# Substitutions in a minibinder against a Mov34/MPN/PAD-1 family protein

The target was a Mov34/MPN/PAD-1 family protein from Sphingomonadaceae.

Target sequence: MAVILSSCIKAELLDWASKAGTEEVCGLLLGQGNEVEQAVLTQNVAESRTRHFEIDPKALLAANKASRSGGPQIVGYFHSHPDPVEPVPSDMDIASAANDGRYWLIIGCGEVKAWLPRPDGDGKIEAFEPVAIIEG

Starting minibinder sequence: QRAFEFFYKRYWSQYSEEEIRDFFARNADRLPPDIREELEEIQRDPEAQEFFARVVSSFFKRIYKEELNQ

A model of the two together, with the target as the first chain:
């Protein structure tokens, strides 16, 4: 499976991550199906923003409300790993994932990688599977 | 107060959807009215229960953090 991400949006994600210094950035990916049409930077409300991310729940509610009113869907989430952390899901990322079919884009070391939660036989997320990014 | 401490120290995925719904029902009056109303609307959507749980746990975690700083 692949996710479609324009070079413009990819550059935006990289720019936000590079300007955040030692803190993780995070936000929402809006669009349809496997196509990301917009990335929305949100406030990282985690207690330790250098090691963790937490998307501002007001942003989640606003995006959900817009989607119910005919706007783009929440197709995924993004967050960054400050240098030198690789863009690979951490144990905390796995622990916070849901089996909701939404993509996770992780920025790290000047790269953007895409992932999708993989459930075990009980529906609990045990890992993330890599997803190809197609630049549109 | 101890229930809020559990939300602060745990990600929402460590609680069942039922546990989060029960916690919301017991504590909804602690949320701003506009937020509570919107969450109640989402709660009625059977296909949005994972989203409901994520948002509820995130709001209550923030409330607990704010109460500690007072």
């Amino acid at each position: 499976m692949a996710v479609i991400l324009s070079s413009c949006i990819k550059a935006e994600l990289l720019d936000w991550a590079s300007k955040a210094g030692t803190e993780e950035v995070c936000g929402l990916l809006l669009g349809q199906g496997n196509e990301v049409e917009q990335a929305v930077l949100t406030q990282n409300v985690a207690e330790s923003r250098t090691r963790h991310f937490e998307i501002d729940p007001k942003a989640l509610l606003a995006a959900n409300k817009a989607s119910r009113s005919g706007g783009p869907q929440i197709v995924g989430y993004f967050h960054s790993h400050p240098d030198p952390v690789e863009p690979v899901p951490s144990d905390m990322d796995i622990a916070s994932a849901a089996n909701d079919g939404r993509y996770w884009l992780i920025i790290g070391c000047g790269e953007v990688k895409a992932w999708l939660p993989r459930p075990d036989g009980d529906g609990k997320i045990e890992a993330f599977e890599p997803v190809a990014i197609i630049e549109g | 107060q101890r229930a809020f401490e559990f939300f602060y120290k745990r990600y929402w995925s460590q609680y069942s959807e039922e546990e989060i719904r029960d916690f919301f029902a017991r504590n909804a009056d602690r949320l701003p009215p506009d937020i509570r109303e919107e969450l109640e609307e989402i709660q009625r959507d059977p296909e949005a229960q994972e989203f409901f749980a994520r948002v509820v746990s995130s709001f209550f975690k923030r409330i607990y953090k704010e109460e500690l700083n007072q």

All structures and binding outcomes described here were predicted computationally, and none was measured.

1. The complex between the target and the S58N/K61Y candidate was predicted to be weaker than that of the parent sequence, the best design so far. In binder helix 4, S58 had hydrogen-bonded to target E54 and rested against target P57, while K61 had formed a salt bridge with the same glutamate. Tyrosine removed the positive charge and asparagine added bulk, so either may have disturbed this polar pairing. The candidate could not be placed reliably and was dropped.

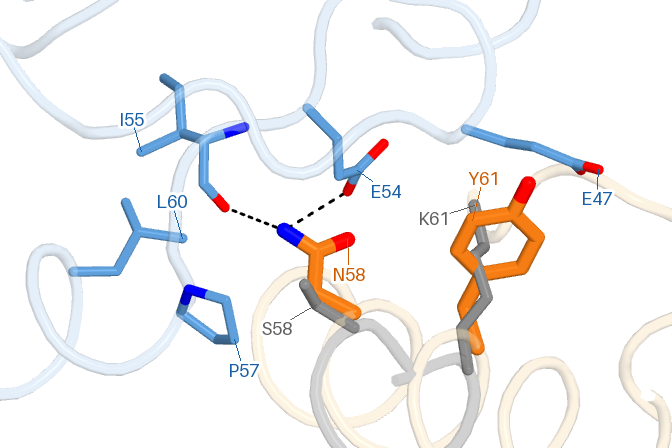
S58N and K61Y near target E54, P57 and L60, with old side chains in gray, new ones in orange and target residues in blue. Only one of the repeated predictions is pictured each time, with dashes for its possible hydrogen bonds; some don't hold up in repeat predictions, and the text doesn't count them.

2. The I35K/I42Q candidate was expected to bind much less tightly than the parent sequence. Both isoleucines lay in binder helix 3, where I35 had packed against target L61 and I42 had grazed target L61, N64 and R68. No dependable binding geometry emerged. Polar side chains probably covered the target leucine poorly, and the substitutions were not kept.

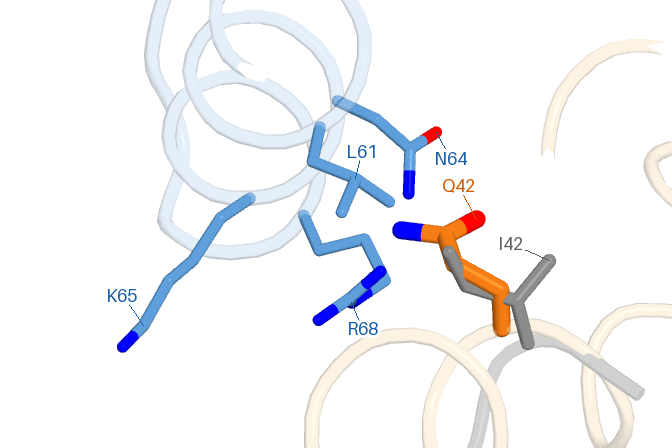
I42Q beside target L61, N64, K65 and R68, with the candidate superimposed on the parent pose.

3. The effect of L39F was a large reduction in predicted binding. Binder L39, in helix 3, had made only marginal contact with target L61, yet its replacement left the complex poorly defined. That contact hardly explained the loss, although a larger ring may have upset the packing of the binder's own helices. Leucine was retained.

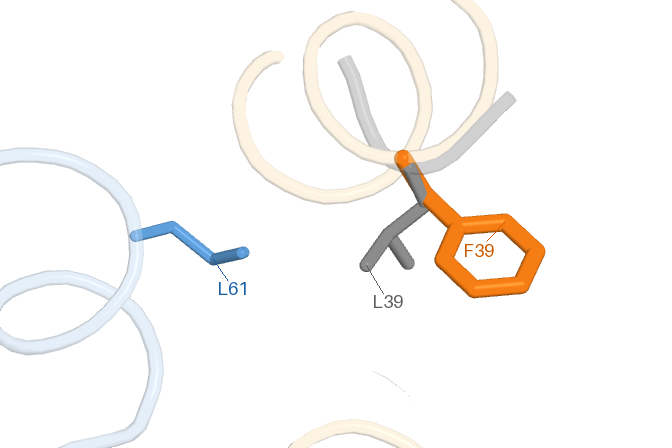
L39F beside target L61.

4. The candidate carrying L39H and V55P was a marked regression from the parent sequence in predicted binding. Binder V55, in helix 4, had lain against target L60 and L61, with L39 at the fringe of the latter. Proline interrupts helical hydrogen bonding and histidine is more polar than leucine, so either could have damaged this nonpolar surface. The candidate had no reliable placement and was discarded.

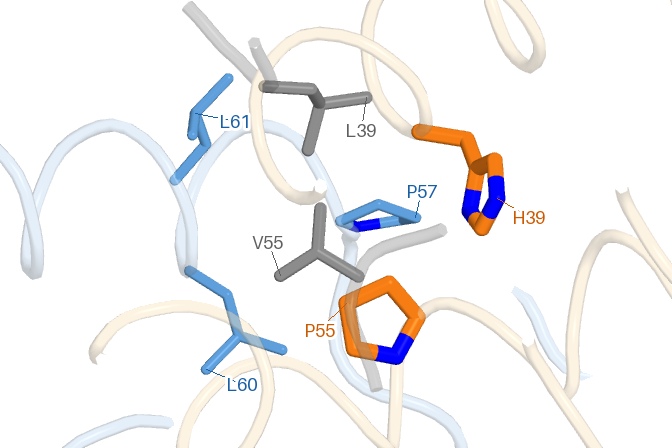
V55P and L39H with target P57, L60 and L61.

5. After E38N, E50S and K61V, predicted binding deteriorated sharply. Binder E38, in helix 3, had packed against target K65. In binder helix 4, E50 had brushed the target loop from A98 to D100, and K61 had paired with target E54. All three charges were removed together and the resulting model was uncertain, so the loss could not be assigned to one position. The parent sequence was unchanged.

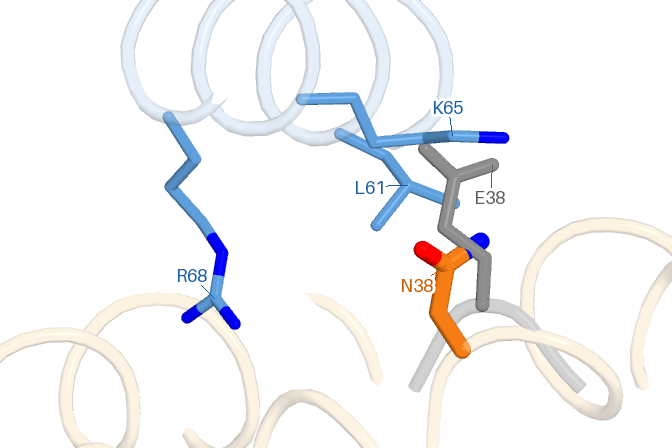
E38N near target L61, K65 and R68.

6. The combination of E38R, F59L and K65T was notable for severely impairing predicted binding. Binder F59, in helix 4, had covered target P57, K58 and L61, whereas binder K65, further along that helix, had only skirted target V45 to E47. Reversing the charge of binder E38 beside target K65 may have introduced repulsion, and leucine offered less surface than phenylalanine. No well-defined complex was available to test either explanation, and the candidate was dropped.

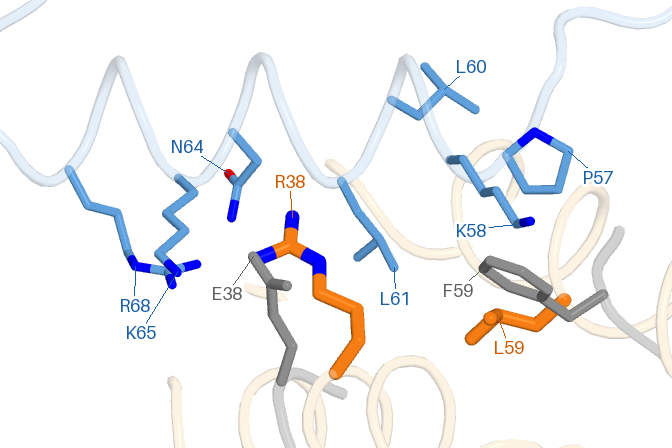
F59L and E38R overlaid on the parent pose, with target P57, K58, L61, K65 and R68.

7. The modelled complex between the target and the Y8H/F59I candidate was about as tight as that of the parent sequence. In binder helix 1, Y8 had packed against and hydrogen-bonded to target E47, but histidine made no persistent contact. Binder I59 still touched target P57 but no longer packed on K58 or L61, and binder R62 lost its salt bridge to target D56. New contacts may have compensated: binder F51 reached target I74, binder R62 hydrogen-bonded to the target V45 backbone, and binder K65 paired with target E47. The parent sequence was kept.

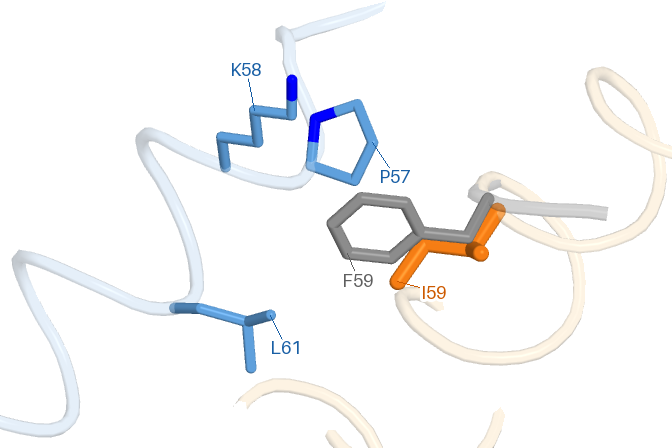
F59I facing target P57, K58 and L61.

8. The F51N/F59K candidate was expected to bind far more weakly than the parent sequence. The two phenylalanines of binder helix 4 had spanned one target helix, F51 against L60 and N64, and F59 against P57, K58 and L61. Their replacement probably stripped away much of the nonpolar contact, and the new lysine may also have been repelled by target K58. The candidate found no convincing orientation and was not carried forward.

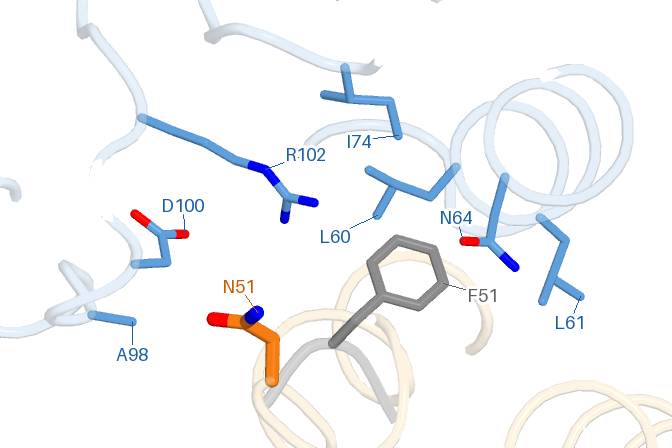
F51N near target L60, L61, N64 and I74, shown on the parent pose.

9. On its own, E38V greatly reduced predicted binding and left the binder's placement uncertain. Binder E38 had lain against target K65, on a helix that also presented R68. The result suggested that a long acidic side chain suited this basic patch, although valine's lower helix propensity could also have weakened binder helix 3. Glutamate was retained.

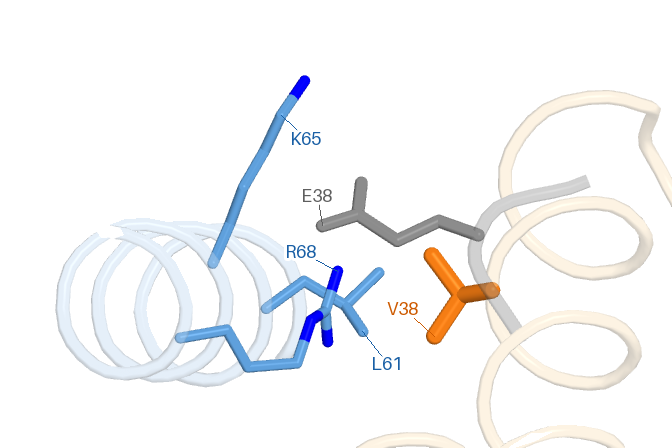
E38V with target L61, K65 and R68, after superposition on the parent pose.

10. The candidate with S13V and V55F represented a regression from the parent sequence in predicted binding. Binder S13, in a loop, had hydrogen-bonded to the backbone of target A95, which a valine side chain cannot do. At binder position 55, phenylalanine may have been too large for the space against target L60 and L61. The new contacts could not be established, and neither substitution was adopted.

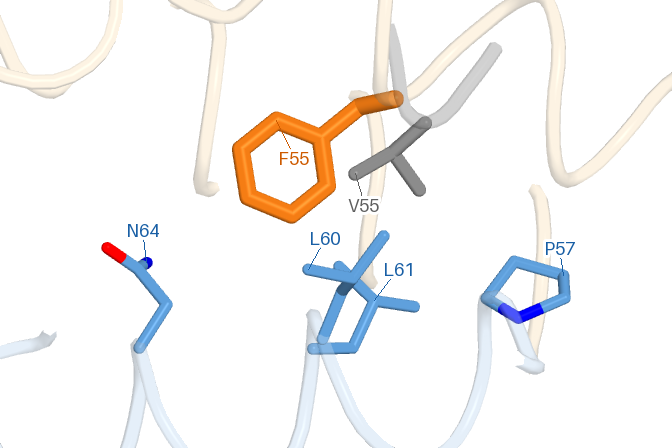
V55F against target P57, L60, L61 and N64, with the candidate aligned to the parent pose.

11. With F51Y, R54L and F59E, predicted binding deteriorated substantially, and no trustworthy arrangement was obtained. Binder R54, in helix 4, had packed against target L60 and the strand residue Y77, between the contacts made by the two binder phenylalanines. A glutamate facing target P57 and L61 was a plausible liability, but the shorter side chain at 54 and the added hydroxyl at 51 could also have contributed. The candidate was set aside.

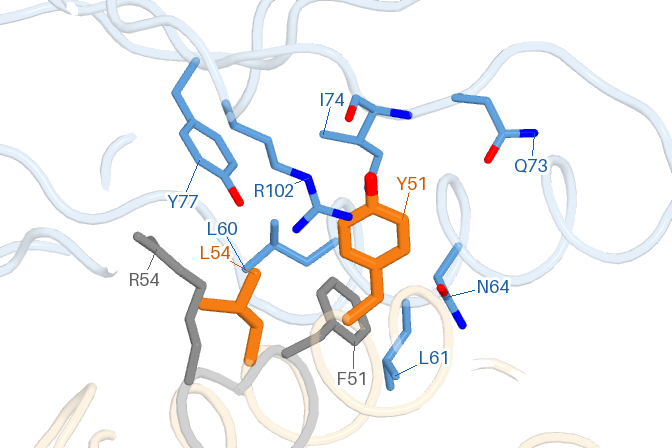
F51Y and R54L placed on the parent pose, near target L60, N64, I74 and Y77.

12. Y11P was notable for improving predicted binding. In the binder loop, Y11 had packed against target M92 and S96, whereas proline made only slight contact with target A95. Binder F51 gained packing on target I74, and binder Y8 lost its hydrogen bond to target E47. These contacts did not clearly account for the gain. Proline may have stiffened the loop or let the binder settle differently. This candidate became the parent sequence.

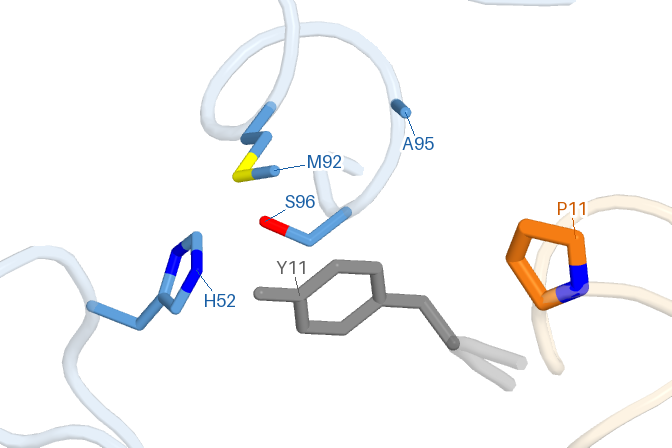
Y11P with target H52, M92, A95 and S96.

13. The complex between the target and the W12G candidate was predicted to be less tight than that of the new parent sequence. Binder W12, next to the introduced proline, had rested on A98 in a target loop, and glycine made no lasting contact. Loss of the broad indole surface, perhaps with added loop flexibility, was the likely cause. Tryptophan was retained.

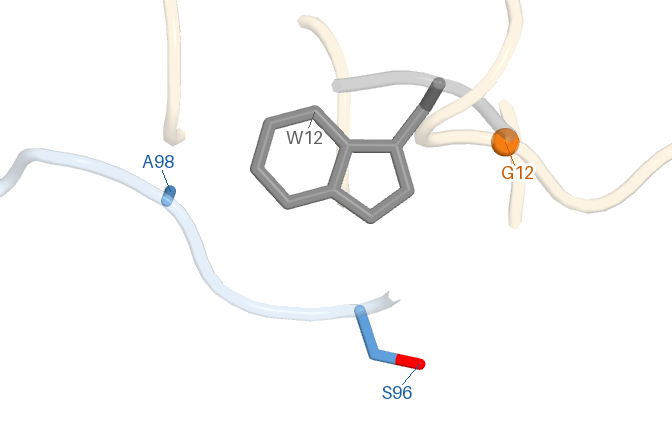
W12G beside target S96 and A98.

14. The E41Q candidate was expected to bind about as well as the parent sequence. Binder E41, in helix 3, had formed a salt bridge with target R68, and glutamine hydrogen-bonded to the same arginine. A neutral polar partner of similar length thus appeared sufficient here. Offering no advantage, the substitution was not adopted.

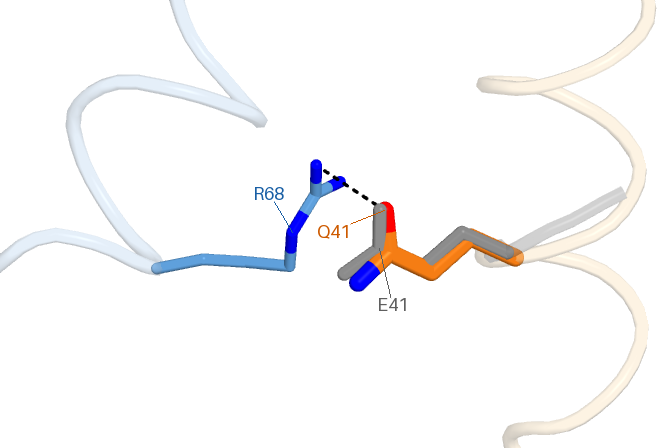
E41Q and target R68.

15. Together, E41T, I42E and V55R caused a large fall in predicted binding. Binder E41 had paired with target R68, binder I42 had lightly touched the same target helix, and binder V55 had packed against L60 and L61. Threonine was probably too short to reach the arginine, and a long charged side chain at 55 seemed ill suited to two leucines. With the binding geometry unresolved, these effects could not be separated, and the parent sequence stood.

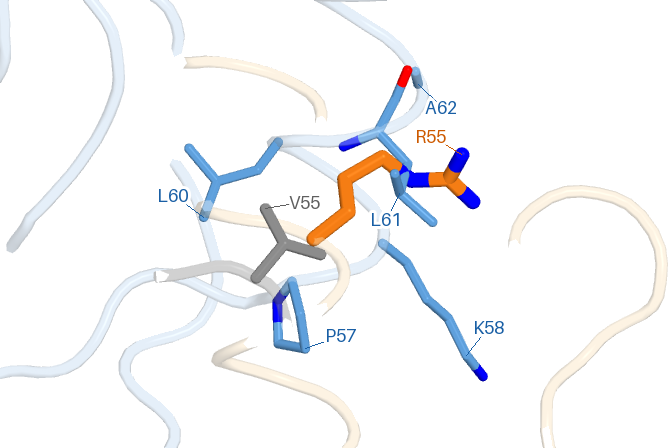
V55R superimposed on the parent pose, with target P57, K58, L60 and L61.

16. The candidate combining E38K, F59Y and K65R was a major regression from the parent sequence in predicted binding. In that parent, binder E38 had packed against target L61, binder F59 had covered target P57, K58 and L61, and binder K65 had just reached target E47. A lysine near the basic part of the target helix was a likely problem, in keeping with the earlier losses involving position 38, although the other substitutions could not be excluded. The model was unreliable and the candidate was dropped.

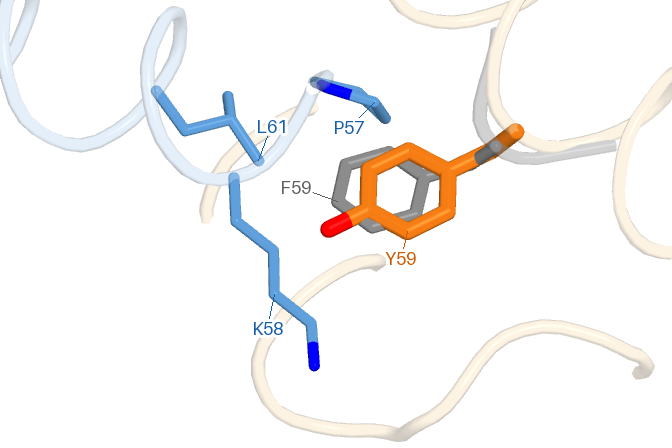
F59Y near target P57, K58 and L61.

17. After E50D and R62Q, both in binder helix 4, predicted binding improved. The shorter aspartate preserved the packing of binder position 50 against target A98. Binder R62 had formed a salt bridge with target D56, whereas glutamine packed against target P57, and binder R54 lost its contact with target Y77. The salt bridge was therefore dispensable in this setting, but the contacts did not reveal why the pair helped or which substitution mattered. Both entered the parent sequence.

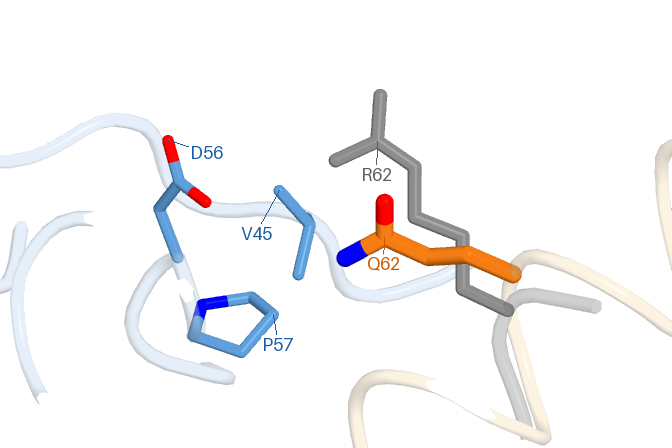
R62Q with target V45, D56 and P57.

18. The pairing of E38D and F51M was notable for strongly impairing predicted binding. Binder F51 had packed against target L60, N64 and I74, while binder E38 only grazed target L61 and K65 in this parent. Both substitutions were conservative, yet the binder no longer had a credible placement. The reach of glutamate, the flat ring of phenylalanine, or both may have mattered beyond charge and hydrophobicity alone. Neither substitution was kept.

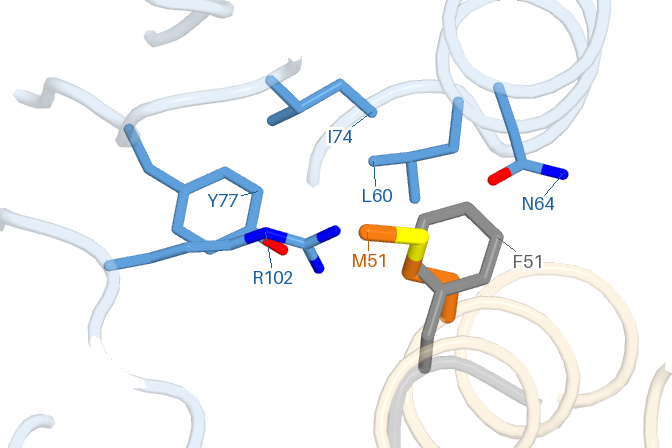
E38D/F51M candidate on the parent pose, showing F51M near target L60, N64, I74 and Y77.

19. The complex between the target and the Q14R/K65R/N69R candidate was predicted to be tighter than that of the parent sequence. Binder K65 had made only glancing contact with target V45 and E47, but arginine hydrogen-bonded to the V45 backbone and packed against E47. Binder R54 also regained target Y77. In the binder loop, Q14 had lacked a stable contact and R14 lay near the like charge of target K124, while position 69 in helix 4 had no persistent contact before or after. The guanidinium group at 65 offered the most direct explanation, although it was never tested alone. All three substitutions were kept.

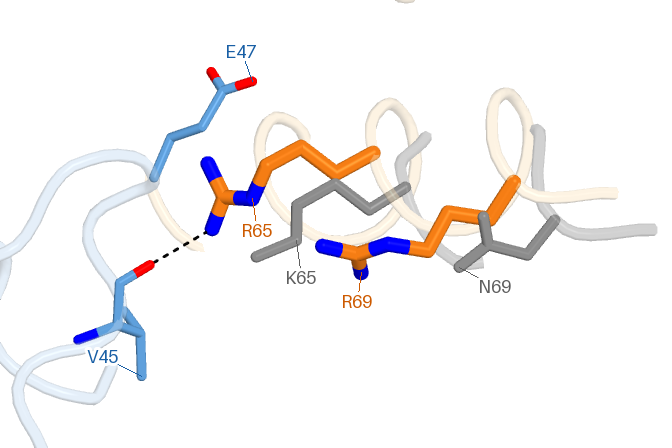
K65R and N69R, with target V45 and E47.

Candidate 19 was the best design overall. It carried Y11P, Q14R, E50D, R62Q, K65R and N69R, had a confidently modelled interface, and was predicted to bind far better than the starting sequence.

Final minibinder sequence: QRAFEFFYKRPWSRYSEEEIRDFFARNADRLPPDIREELEEIQRDPEAQDFFARVVSSFFKQIYREELRQ

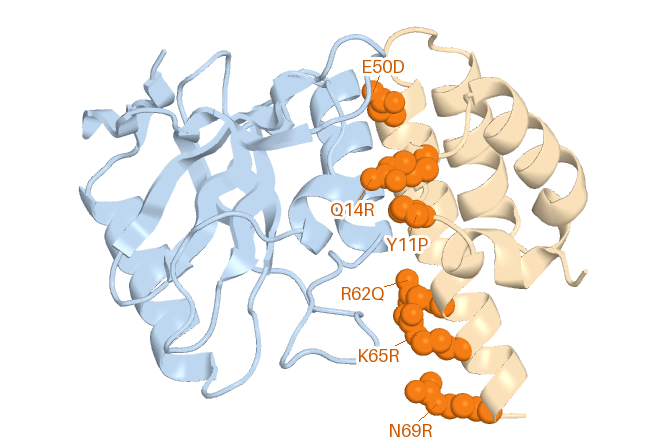
The final complex, with the target in pale blue, the binder in pale orange and side chains that differ from the start as orange spheres.

Overall, the predictions favored nonpolar coverage of the target helix around P57, L60 and L61, supplied by binder I35, F51, V55 and F59. A ring at 51 and a compact side chain at 55 appeared preferable, though neither position was varied alone, and isoleucine at 59 was tolerated alongside Y8H. Just behind this surface, binder position 39 favored leucine over phenylalanine.

Around that center, the models favored glutamate at binder position 38, which finally packed against target L61 and K65 and formed a salt bridge with R68. Every candidate that replaced it fared much worse, whereas position 41 accepted glutamine. The best design also kept binder S58 and K61 as partners for target E54, R54 against target L60, Y77 and the S96 backbone, Q62 against target V45 and P57, and R65 at the target's V45 to E47 loop. Target A95 to A98 was best met by binder proline at 11, a bulky tryptophan at 12 and a hydrogen-bonding serine at 13, with D50 alongside.

The predictions argued against removing the side chain at binder position 12 and, less directly, against charged groups facing the target leucines, positive charge at 38 and proline within helix 4.